Swap by swap: a minibinder against single-stranded DNA-binding protein

The target was single-stranded DNA-binding protein.

Target sequence: MNKVILVGRLAQDPEVRYTQTGKAVASFNLAVNRYVSQGQQQTDFIPIVAWERLAETCGNNLTKGQRILVEGRLQIRSYETADGQKRRVAEVVALSIEFLERKQTAAAGGGSGSSFDVSSIGSDVFPPEEEIPF

Starting binder sequence: GEEEERRREFDAFAANAGVLAEALLGERAGQRAVQVFERRARDRPPDEVFREVMDEFMRRLERQ

This is the structural model for those sequences.
């Protein structure tokens, strides 16, 4: 099994190109925050590649800074530096992309038992936990 | 810090150049695109160099 799931923001607009046979390919970097310790953050930039219809979807719907979920597979490529050293780079070949800022899930999956039901028993009366903690 | 984050972004653009050039023109082009990108982007914004390199490889594709 080779599965990668990432949540992050596009570091650039997708670059979309077409092969000689007409297949679309798109690439962009996904900025994924990483906490190291004591709340410090570092950002990883993960190369994402998408093919065909997904590539066109990326180009038509995504811009720098948008937050997405990417599901895909890890692919390792190597290249040689000018002084003959081999380097290995990881990239994610996207199988699906979910738009977290405009997705139905954000609106419908909230499951916000809003309302009127059980929270009625007193959870919304005066939740003391909303007071300022000391 | 910012230097490490800038380096990670640089490396990611290099990988993007490699994957696109390989898709367009084959494995050797992918290797070449990474090397060309790394040389040009030392002192320039990586997104600008990336587009420049990709445009050059697209022109090569059109001449085949």
């Amino acid at each position: 099994m080779n599965k990668v799931i990432l949540v992050g923001r596009l570091a650039q607009d997708p670059e979309v190109r077409y092969t000689q046979t007409g297949k679309a390919v798109a690439s962009f970097n996904l900025a994924v925050n990483r906490y190291v310790s004591q709340g410090q953050q570092q950002t990883d930039f993960i190369p994402i590649v998408a093919w065909e219809r997904l590539a066109e979807t990326c180009g038509n719907n995504l811009t720098k800074g948008q937050r997405i979920l990417v599901e895909g597979r890890l692919q390792i490529r190597s290249y040689e530096t000018a002084d003959g050293q081999k380097r290995r780079v990881a990239e994610v070949v996207a199988l699906s992309i979910e738009f977290l800022e405009r997705k139905q899930t954000a609106a419908a999956g909230g499951g916000s038992g809003s309302s009127f039901d059980v929270s009625s028993i007193g959870s919304d009366v005066f939740p003391p936990e909303e007071e300022i903690p000391f | 810090g910012e230097e490490e984050e800038r380096r990670r972004e640089f490396d990611a653009f290099a990988a993007n150049a490699g994957v696109l050039a390989e898709a367009l023109l084959g494995e050797r082009a992918g290797q070449r695109a990474v090397q060309v990108f790394e040389r040009r982007a030392r002192d320039r914004p990586p997104d600008e160099v990336f587009r420049e390199v990709m445009d050059e490889f697209m022109r090569r594709l059109e001449r085949q």

All structures and outcomes described here were predicted by computation and judged at the binding interface; none was measured.

Design 1. E22F and R51Y were made together in the starting binder. Glu22, on its first helix, had formed a salt bridge with target Arg77, while Arg51, on the third, only grazed target Glu15 and Arg17. The variant's affinity was estimated to be far lower than the starting binder's. No reliable bound structure emerged. Losing the charge pair with Arg77 was a plausible cause, but either aromatic swap could have been responsible.

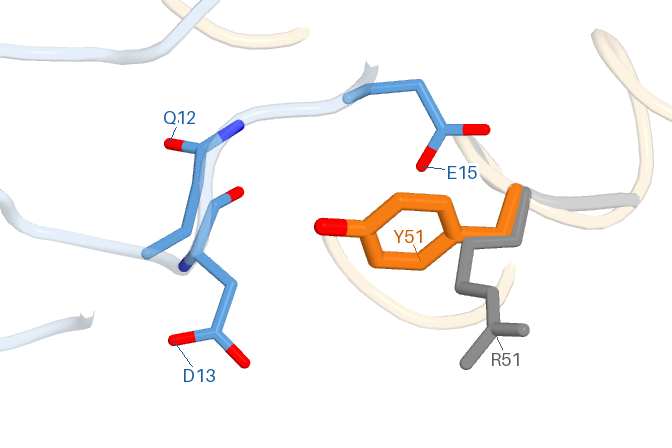
R51Y overlaid on the earlier design's pose near target Gln12, Asp13 and Glu15, with the old side chain gray, the new one orange and target residues blue. Only one of the repeated predictions is pictured each time, with dashes for its possible hydrogen bonds; the text goes by what most predictions agree on, which may be fewer bonds.

Design 2. V19P changed a first-helix valine that rested against target Val49, Arg77 and Glu91. With this swap, the binder ended up binding much worse in the prediction, and it could not be placed on the target with confidence. Proline lacks the backbone NH that a helix uses for hydrogen bonding, so it probably distorted this one in the middle of its binding face.

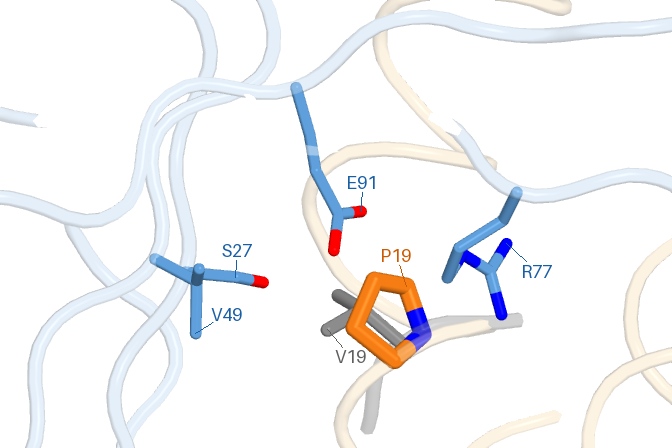
V19P overlaid on the earlier design's pose, with target Ser27, Val49, Arg77 and Glu91.

Design 3. D11I and L20M both fell on the first helix. Asp11 had paired with target Arg87, and Leu20 had lain against target Glu15, Val25 and Ser27. All told, the variant was predicted to bind more strongly, and it became the incumbent, the best design so far. Ile11 made only glancing contact, but Met20 kept the leucine's partners and added target Arg17 and Ala26. Methionine's long, flexible chain may have fitted these strands better, though neither swap was tested alone.

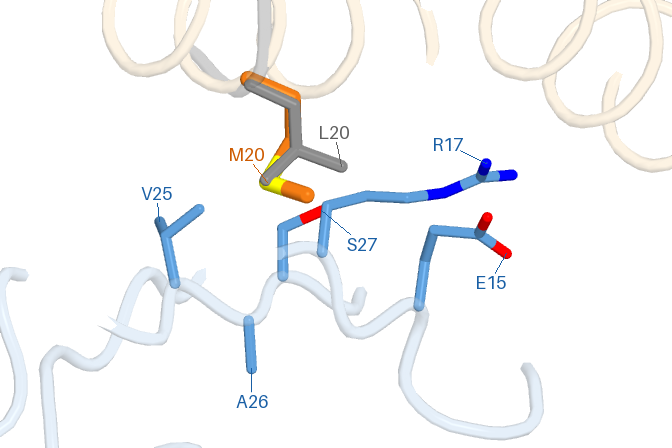
L20M with target Glu15, Arg17, Val25, Ala26 and Ser27.

Design 4. A15G and E22Y altered an alanine nestled against target Pro47 and Val89 and the glutamate paired with target Arg77. After these swaps, the binder was expected to bind more loosely than the incumbent. Gly15 hardly reached its neighbors, and Tyr22 leaned on Arg77 with no salt bridge. The loss of a nonpolar contact, the loss of a charge pair and glycine's tendency to loosen helices could each have contributed.

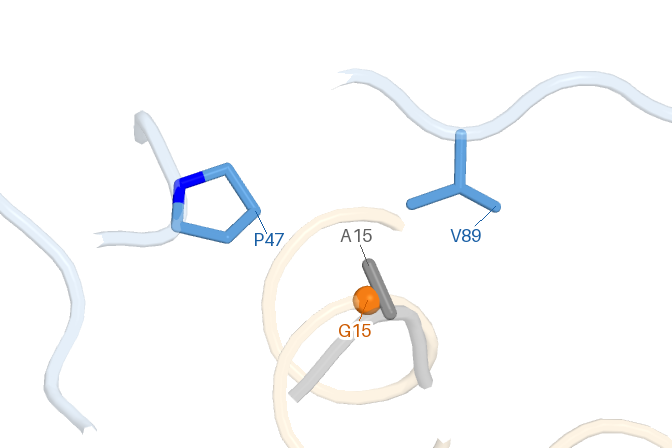
A15G with target Pro47 and Val89.

Design 5. R8G and E38R came next. The binder's Arg8 had made a salt bridge with target Asp44 and a hydrogen bond to the backbone of Thr43, despite lying near Arg34. Glu38, on the second helix, had touched target Thr81 and hydrogen-bonded to the backbone of Ala82. Predicted binding strength seemed far lower than the incumbent's. Gly8 merely brushed target Phe45, while Arg38 lay on target Tyr79, close to Arg87. The pair had removed an attraction and introduced a likely repulsion.

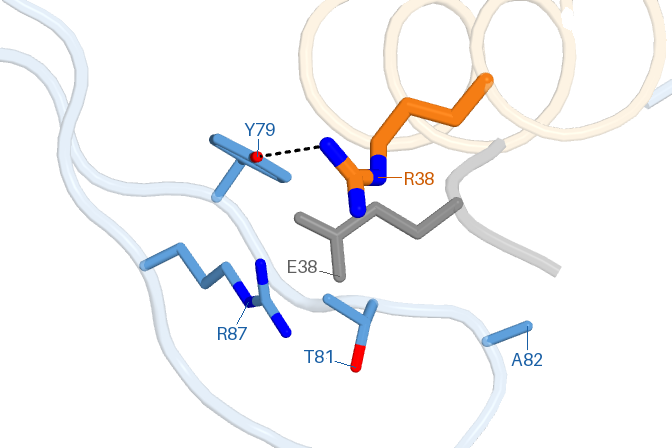
E38R with target Tyr79, Thr81, Ala82 and Arg87.

Design 6. M20Y and E38K replaced the methionine spread across target Glu15, Arg17 and Val25 to Ser27, and the glutamate beside target Thr81 and Ala82. The variant's affinity was estimated to be far below the incumbent's. The prediction gave no trustworthy complex from which to read contacts. A rigid ring may have fitted poorly at position 20, and lysine may have been repelled by target Arg87.

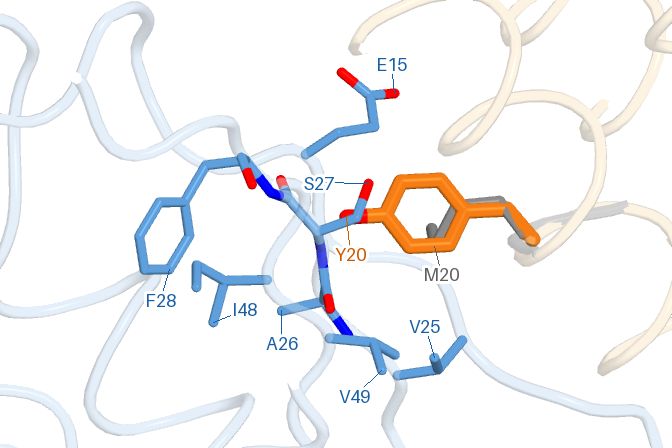
M20Y overlaid on the earlier design's pose, with target Glu15, Val25, Ala26, Ser27, Phe28, Ile48 and Val49.

Design 7. E38L and M54E changed the same glutamate by target Thr81 and Ala82, along with a third-helix methionine that skimmed target Glu15 and Arg17. As for this pair, the binder ended up with much worse predicted binding, and its placement was uncertain. Leucine could not supply glutamate's side-chain hydrogen bonds, and Glu54 may have brought an unwelcome negative charge toward target Glu15.

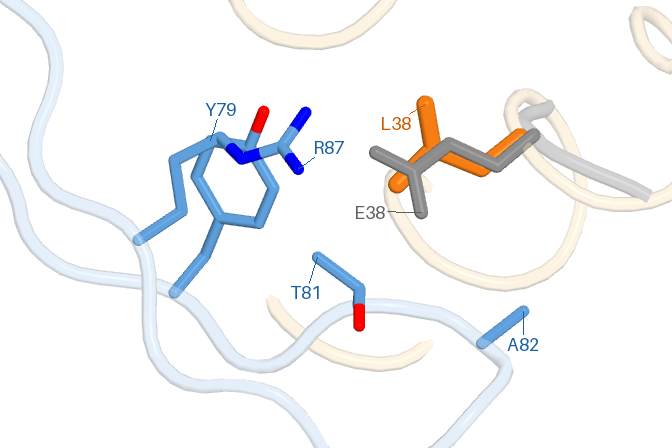
E38L overlaid on the earlier design's pose, with target Tyr79, Thr81, Ala82 and Arg87.

Design 8. E22D shortened the binder's acidic partner for target Arg77 by one methylene group. All told, the variant bound more strongly in the model, and it became the incumbent. Asp22 kept the salt bridge, so the contacts alone did not explain the gain. The shorter side chain may have held its charge in a better position, or given up less freedom on binding.

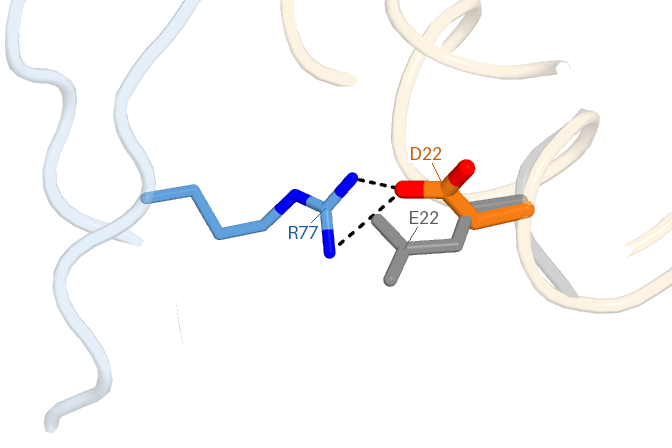
E22D with target Arg77.

Design 9. E5R reversed a charge near the start of the first helix, where Glu5 had hydrogen-bonded to target Thr43 and rested on Thr43 and Phe45. After E5R, the binder was expected to bind about as before, and the incumbent stayed. Arg5 kept both neighbors and a hydrogen bond to Thr43, suggesting that a long polar chain of either charge could serve. The binder's Arg8 lost its salt bridge to target Asp44 with no evident net cost.

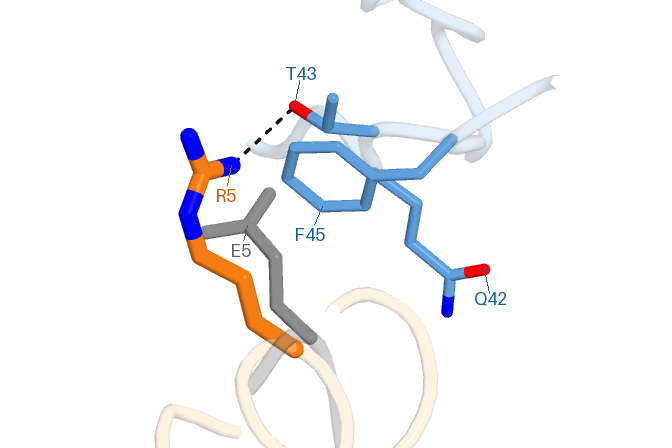
E5R with target Gln42, Thr43 and Phe45.

Design 10. G1S and D47E changed the binder's first residue and an aspartate on its third helix, neither in steady contact with the target. Computed binding strength seemed higher than the incumbent's, and both swaps were carried forward. Ser1 remained out of contact, whereas Glu47 reached target Gln12 and formed a salt bridge with target Lys64. That extra reach was a plausible explanation, although the swaps were not separated.

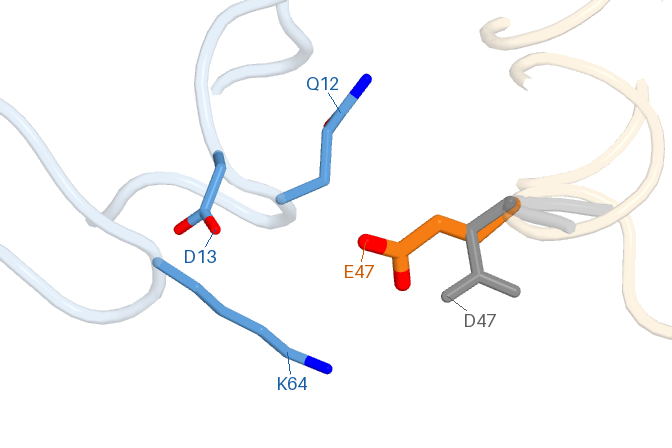
D47E with target Gln12, Asp13 and Lys64.

Design 11. M20F put a ring in place of the methionine lying over target Glu15, Arg17, Val25, Ala26 and Ser27. The variant's affinity was estimated to be far lower than the incumbent's. Phe20 kept all those neighbors and added target Val16, but the binder's Asn16 lost its hydrogen bond to target Gln12 and its contact with Ser27. The ring may have nudged the helix out of place, which would also fit the result with tyrosine. Touching more of the target did not guarantee a better fit.

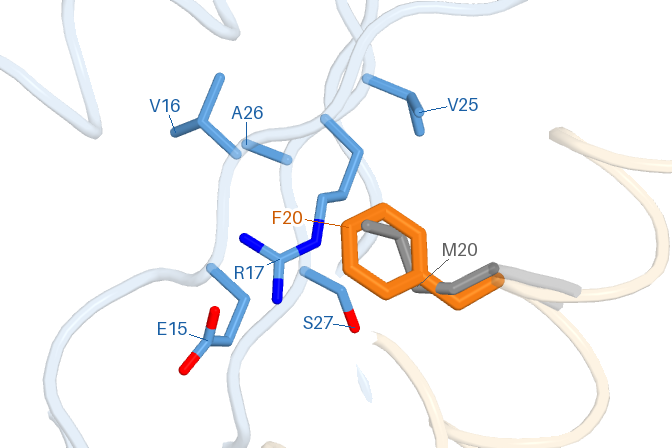
M20F with target Glu15, Val16, Arg17, Val25, Ala26 and Ser27.

Design 12. N16M and V34P were paired. The binder's Asn16 had hydrogen-bonded to target Gln12 and Asn29 and touched Ser27, while Val34, on the second helix, sat against target Tyr79. With these swaps, the binder ended up binding better in the prediction and became the incumbent. Met16 lay across target Ser27, Phe28, Asn29 and Pro47. Pro34 stayed on Tyr79, and the binder's Glu38 gained packing and a hydrogen bond with that tyrosine. Broader nonpolar contact at position 16 may have helped, as may a subtle reshaping of the second helix.

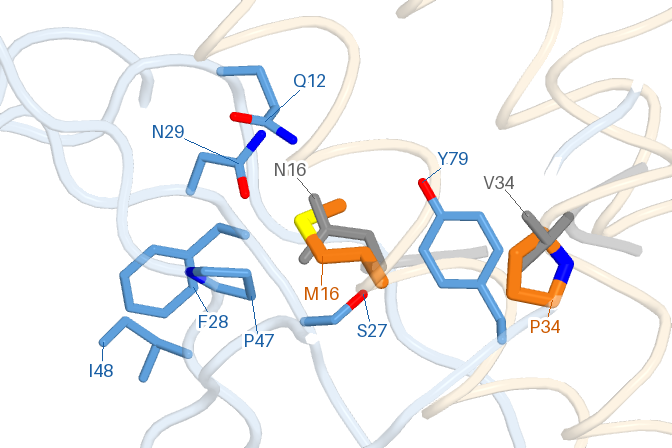
N16M and V34P with target Gln12, Ser27, Phe28, Asn29, Pro47, Ile48 and Tyr79.

Design 13. A12Q and E47Q changed a first-helix alanine tucked against target Phe45 and Pro47, and a glutamate that by now only grazed target Gln12. All told, the variant was predicted to bind more weakly than the incumbent. The binder's new Gln12 hydrogen-bonded to the target's Gln12 and, through backbone, to Asn29, but left Pro47. Gln47 made no lasting contact. The new bonds may not have repaid the cost of accommodating a larger polar group, though losing the charge at position 47 could also have mattered.

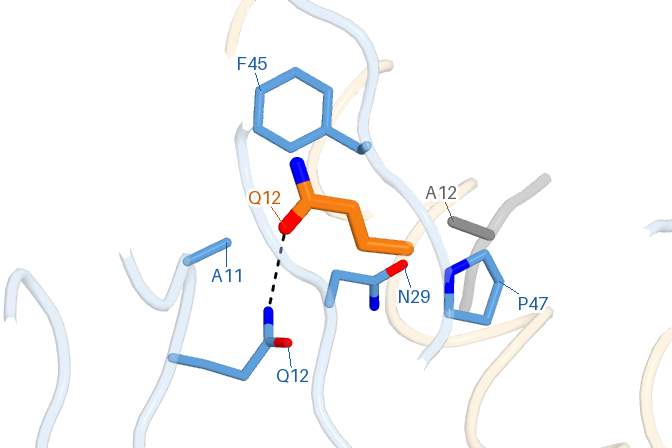
A12Q with target Ala11, Gln12, Asn29, Phe45 and Pro47.

Design 14. Q64S shortened the binder's C-terminal residue, which had been in faint contact with target Gln20. After Q64S, the modelled binder held on much as before, and the incumbent was kept. Ser64 touched Gln20 just as lightly, so this end of the chain probably contributed little.

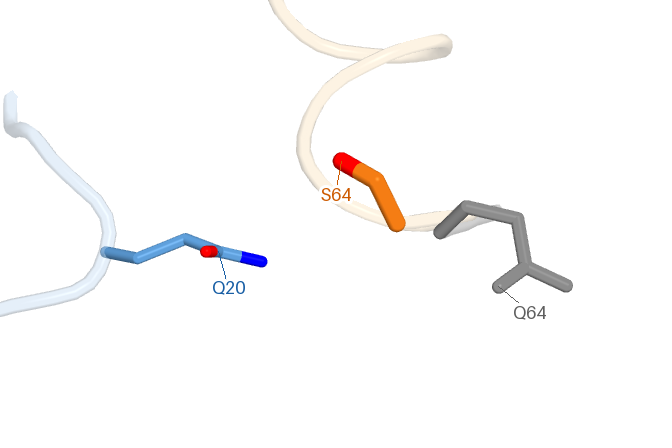
Q64S with target Gln20.

Design 15. R8F and A12L replaced the arginine bonded to target Asp44 and the Thr43 backbone, and the alanine against target Phe45 and Pro47. Predicted binding strength seemed far below the incumbent's. No dependable binding arrangement was found. Phenylalanine could not reproduce arginine's polar bonds, and leucine, like glutamine before it, may have been too large for position 12.

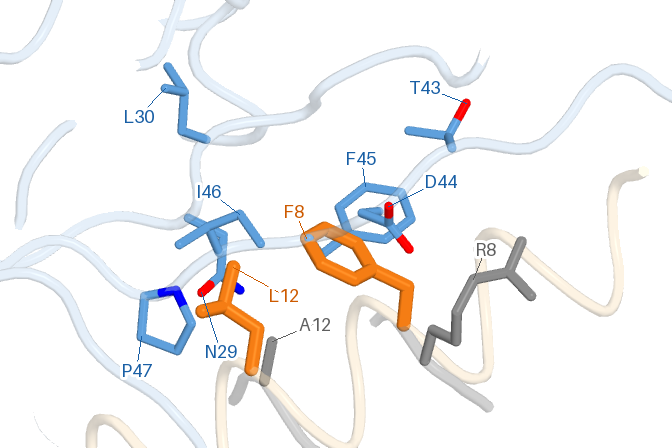
R8F and A12L overlaid on the earlier design's pose, with target Asn29, Leu30 and Thr43 to Pro47.

Design 16. E9D and L61A trimmed a first-helix glutamate resting on target Phe45 and a third-helix leucine resting on target Gln20. The variant's affinity was estimated to be lower than the incumbent's. Asp9 still touched Phe45, and Ala61 traded packing for a backbone hydrogen bond with Gln20. The binder's Glu5 also slipped off Phe45, and its Leu24 off target Thr19. The shorter side chains may have thinned the packing at both ends of the interface.

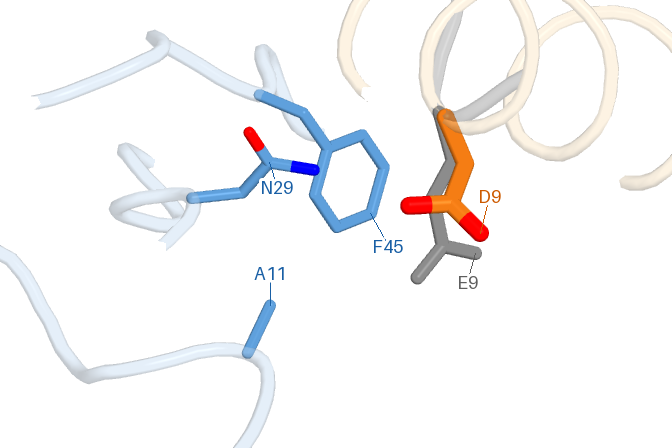
E9D with target Ala11, Asn29 and Phe45.

Design 17. R8Y and I11V changed the arginine that engaged target Thr43 and Asp44, and an isoleucine now lying against target Arg87. As for these swaps, the binder ended up with worse predicted binding than the incumbent. Val11 kept the Arg87 contact, but Tyr8 only skimmed target Arg34 and Thr43 to Phe45. The missing polar bonds at position 8 seemed the likelier cause, though the valine's effect was not isolated.

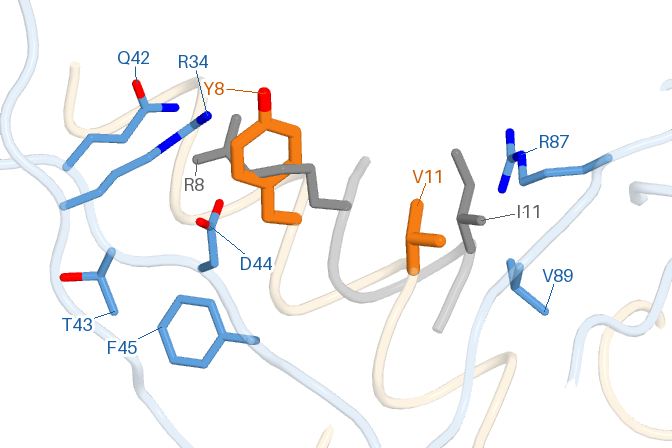
R8Y and I11V with target Arg34, Gln42 to Phe45, Arg87 and Val89.

Design 18. E5F and R39E replaced the glutamate that hydrogen-bonded to target Thr43 and touched Phe45, and a second-helix arginine that brushed target Ala82. All told, the variant bound more weakly than the incumbent in the model. Phe5 kept the packing without the hydrogen bond, and Glu39 had no steady partner. The binder's Gln35 and Glu38 also came away from target Thr81, so the cost could have arisen at either site.

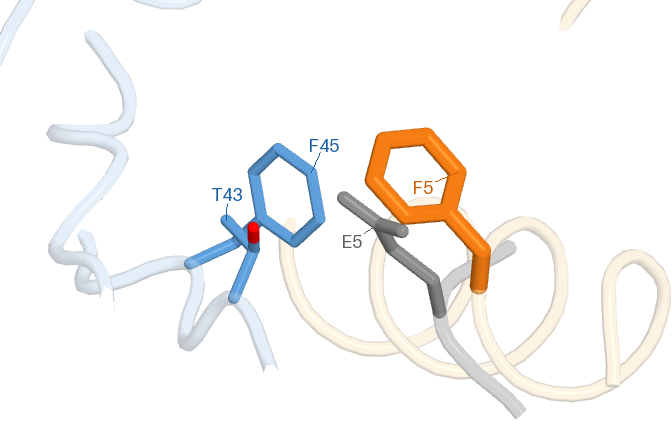
E5F with target Thr43 and Phe45.

Design 19. R8T and P34M swapped out the arginine bonded to target Thr43 and Asp44 and the proline seated on target Tyr79. After these swaps, the binder was expected to bind far more loosely than the incumbent. Met34 still met Tyr79, but Thr8 made only slight contact with Thr43 and Phase-neighboring Phe45. Threonine was probably too short to replace arginine's bonds, and removing the proline may also have shifted the second helix.

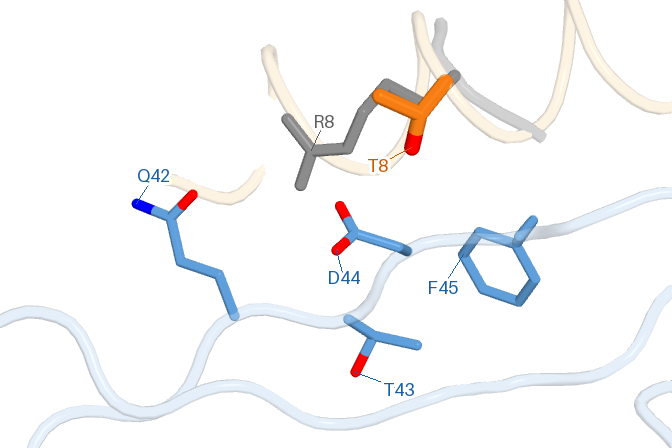
R8T with target Gln42, Thr43, Asp44 and Phe45.

The best binder overall was design 12, which carried G1S, D11I, N16M, L20M, E22D, V34P and D47E. Its interface was modelled with confidence, and it was predicted to bind far better than the starting binder.

Final binder sequence: SEEEERRREFIAFAAMAGVMADALLGERAGQRAPQVFERRARDRPPEEVFREVMDEFMRRLERQ

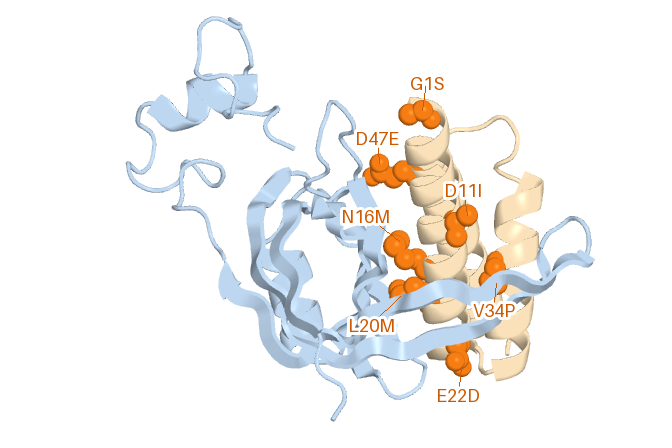
The whole final complex, with the target pale blue, the binder pale orange and side chains that differ from the start as orange spheres.

Against this target, the predictions favored an intact first helix lying along the strands. It carried small alanines at 12 and 15 against target Phe45, Pro47 and Val89, valine at 19 against target Val49, and flexible methionines at 16 and 20 across the stretch from target Val25 to Asn29. The second helix met target Tyr79 with Pro34, and the third added packing from Leu61 on target Gln20 and a salt bridge from Asp55 to target Arg17.

Around that packing, the predictions favored matched charges: an acid at 22 for target Arg77, preferably aspartate; glutamate at 38 for target Tyr79, the Ala82 backbone and Arg87; and arginine at 8 for target Thr43 and Asp44. Every design that replaced Arg8 or Glu38 fared worse, though each carried another swap as well. Position 5 accepted glutamate or arginine, and position 64 glutamine or serine.

The clearest things to avoid, each tested alone, were proline at 19 and phenylalanine at 20. On the weaker evidence of paired swaps, the predictions also disfavored aromatic rings at 22, bulk at 12, glycine at 15 and positive charge at 38.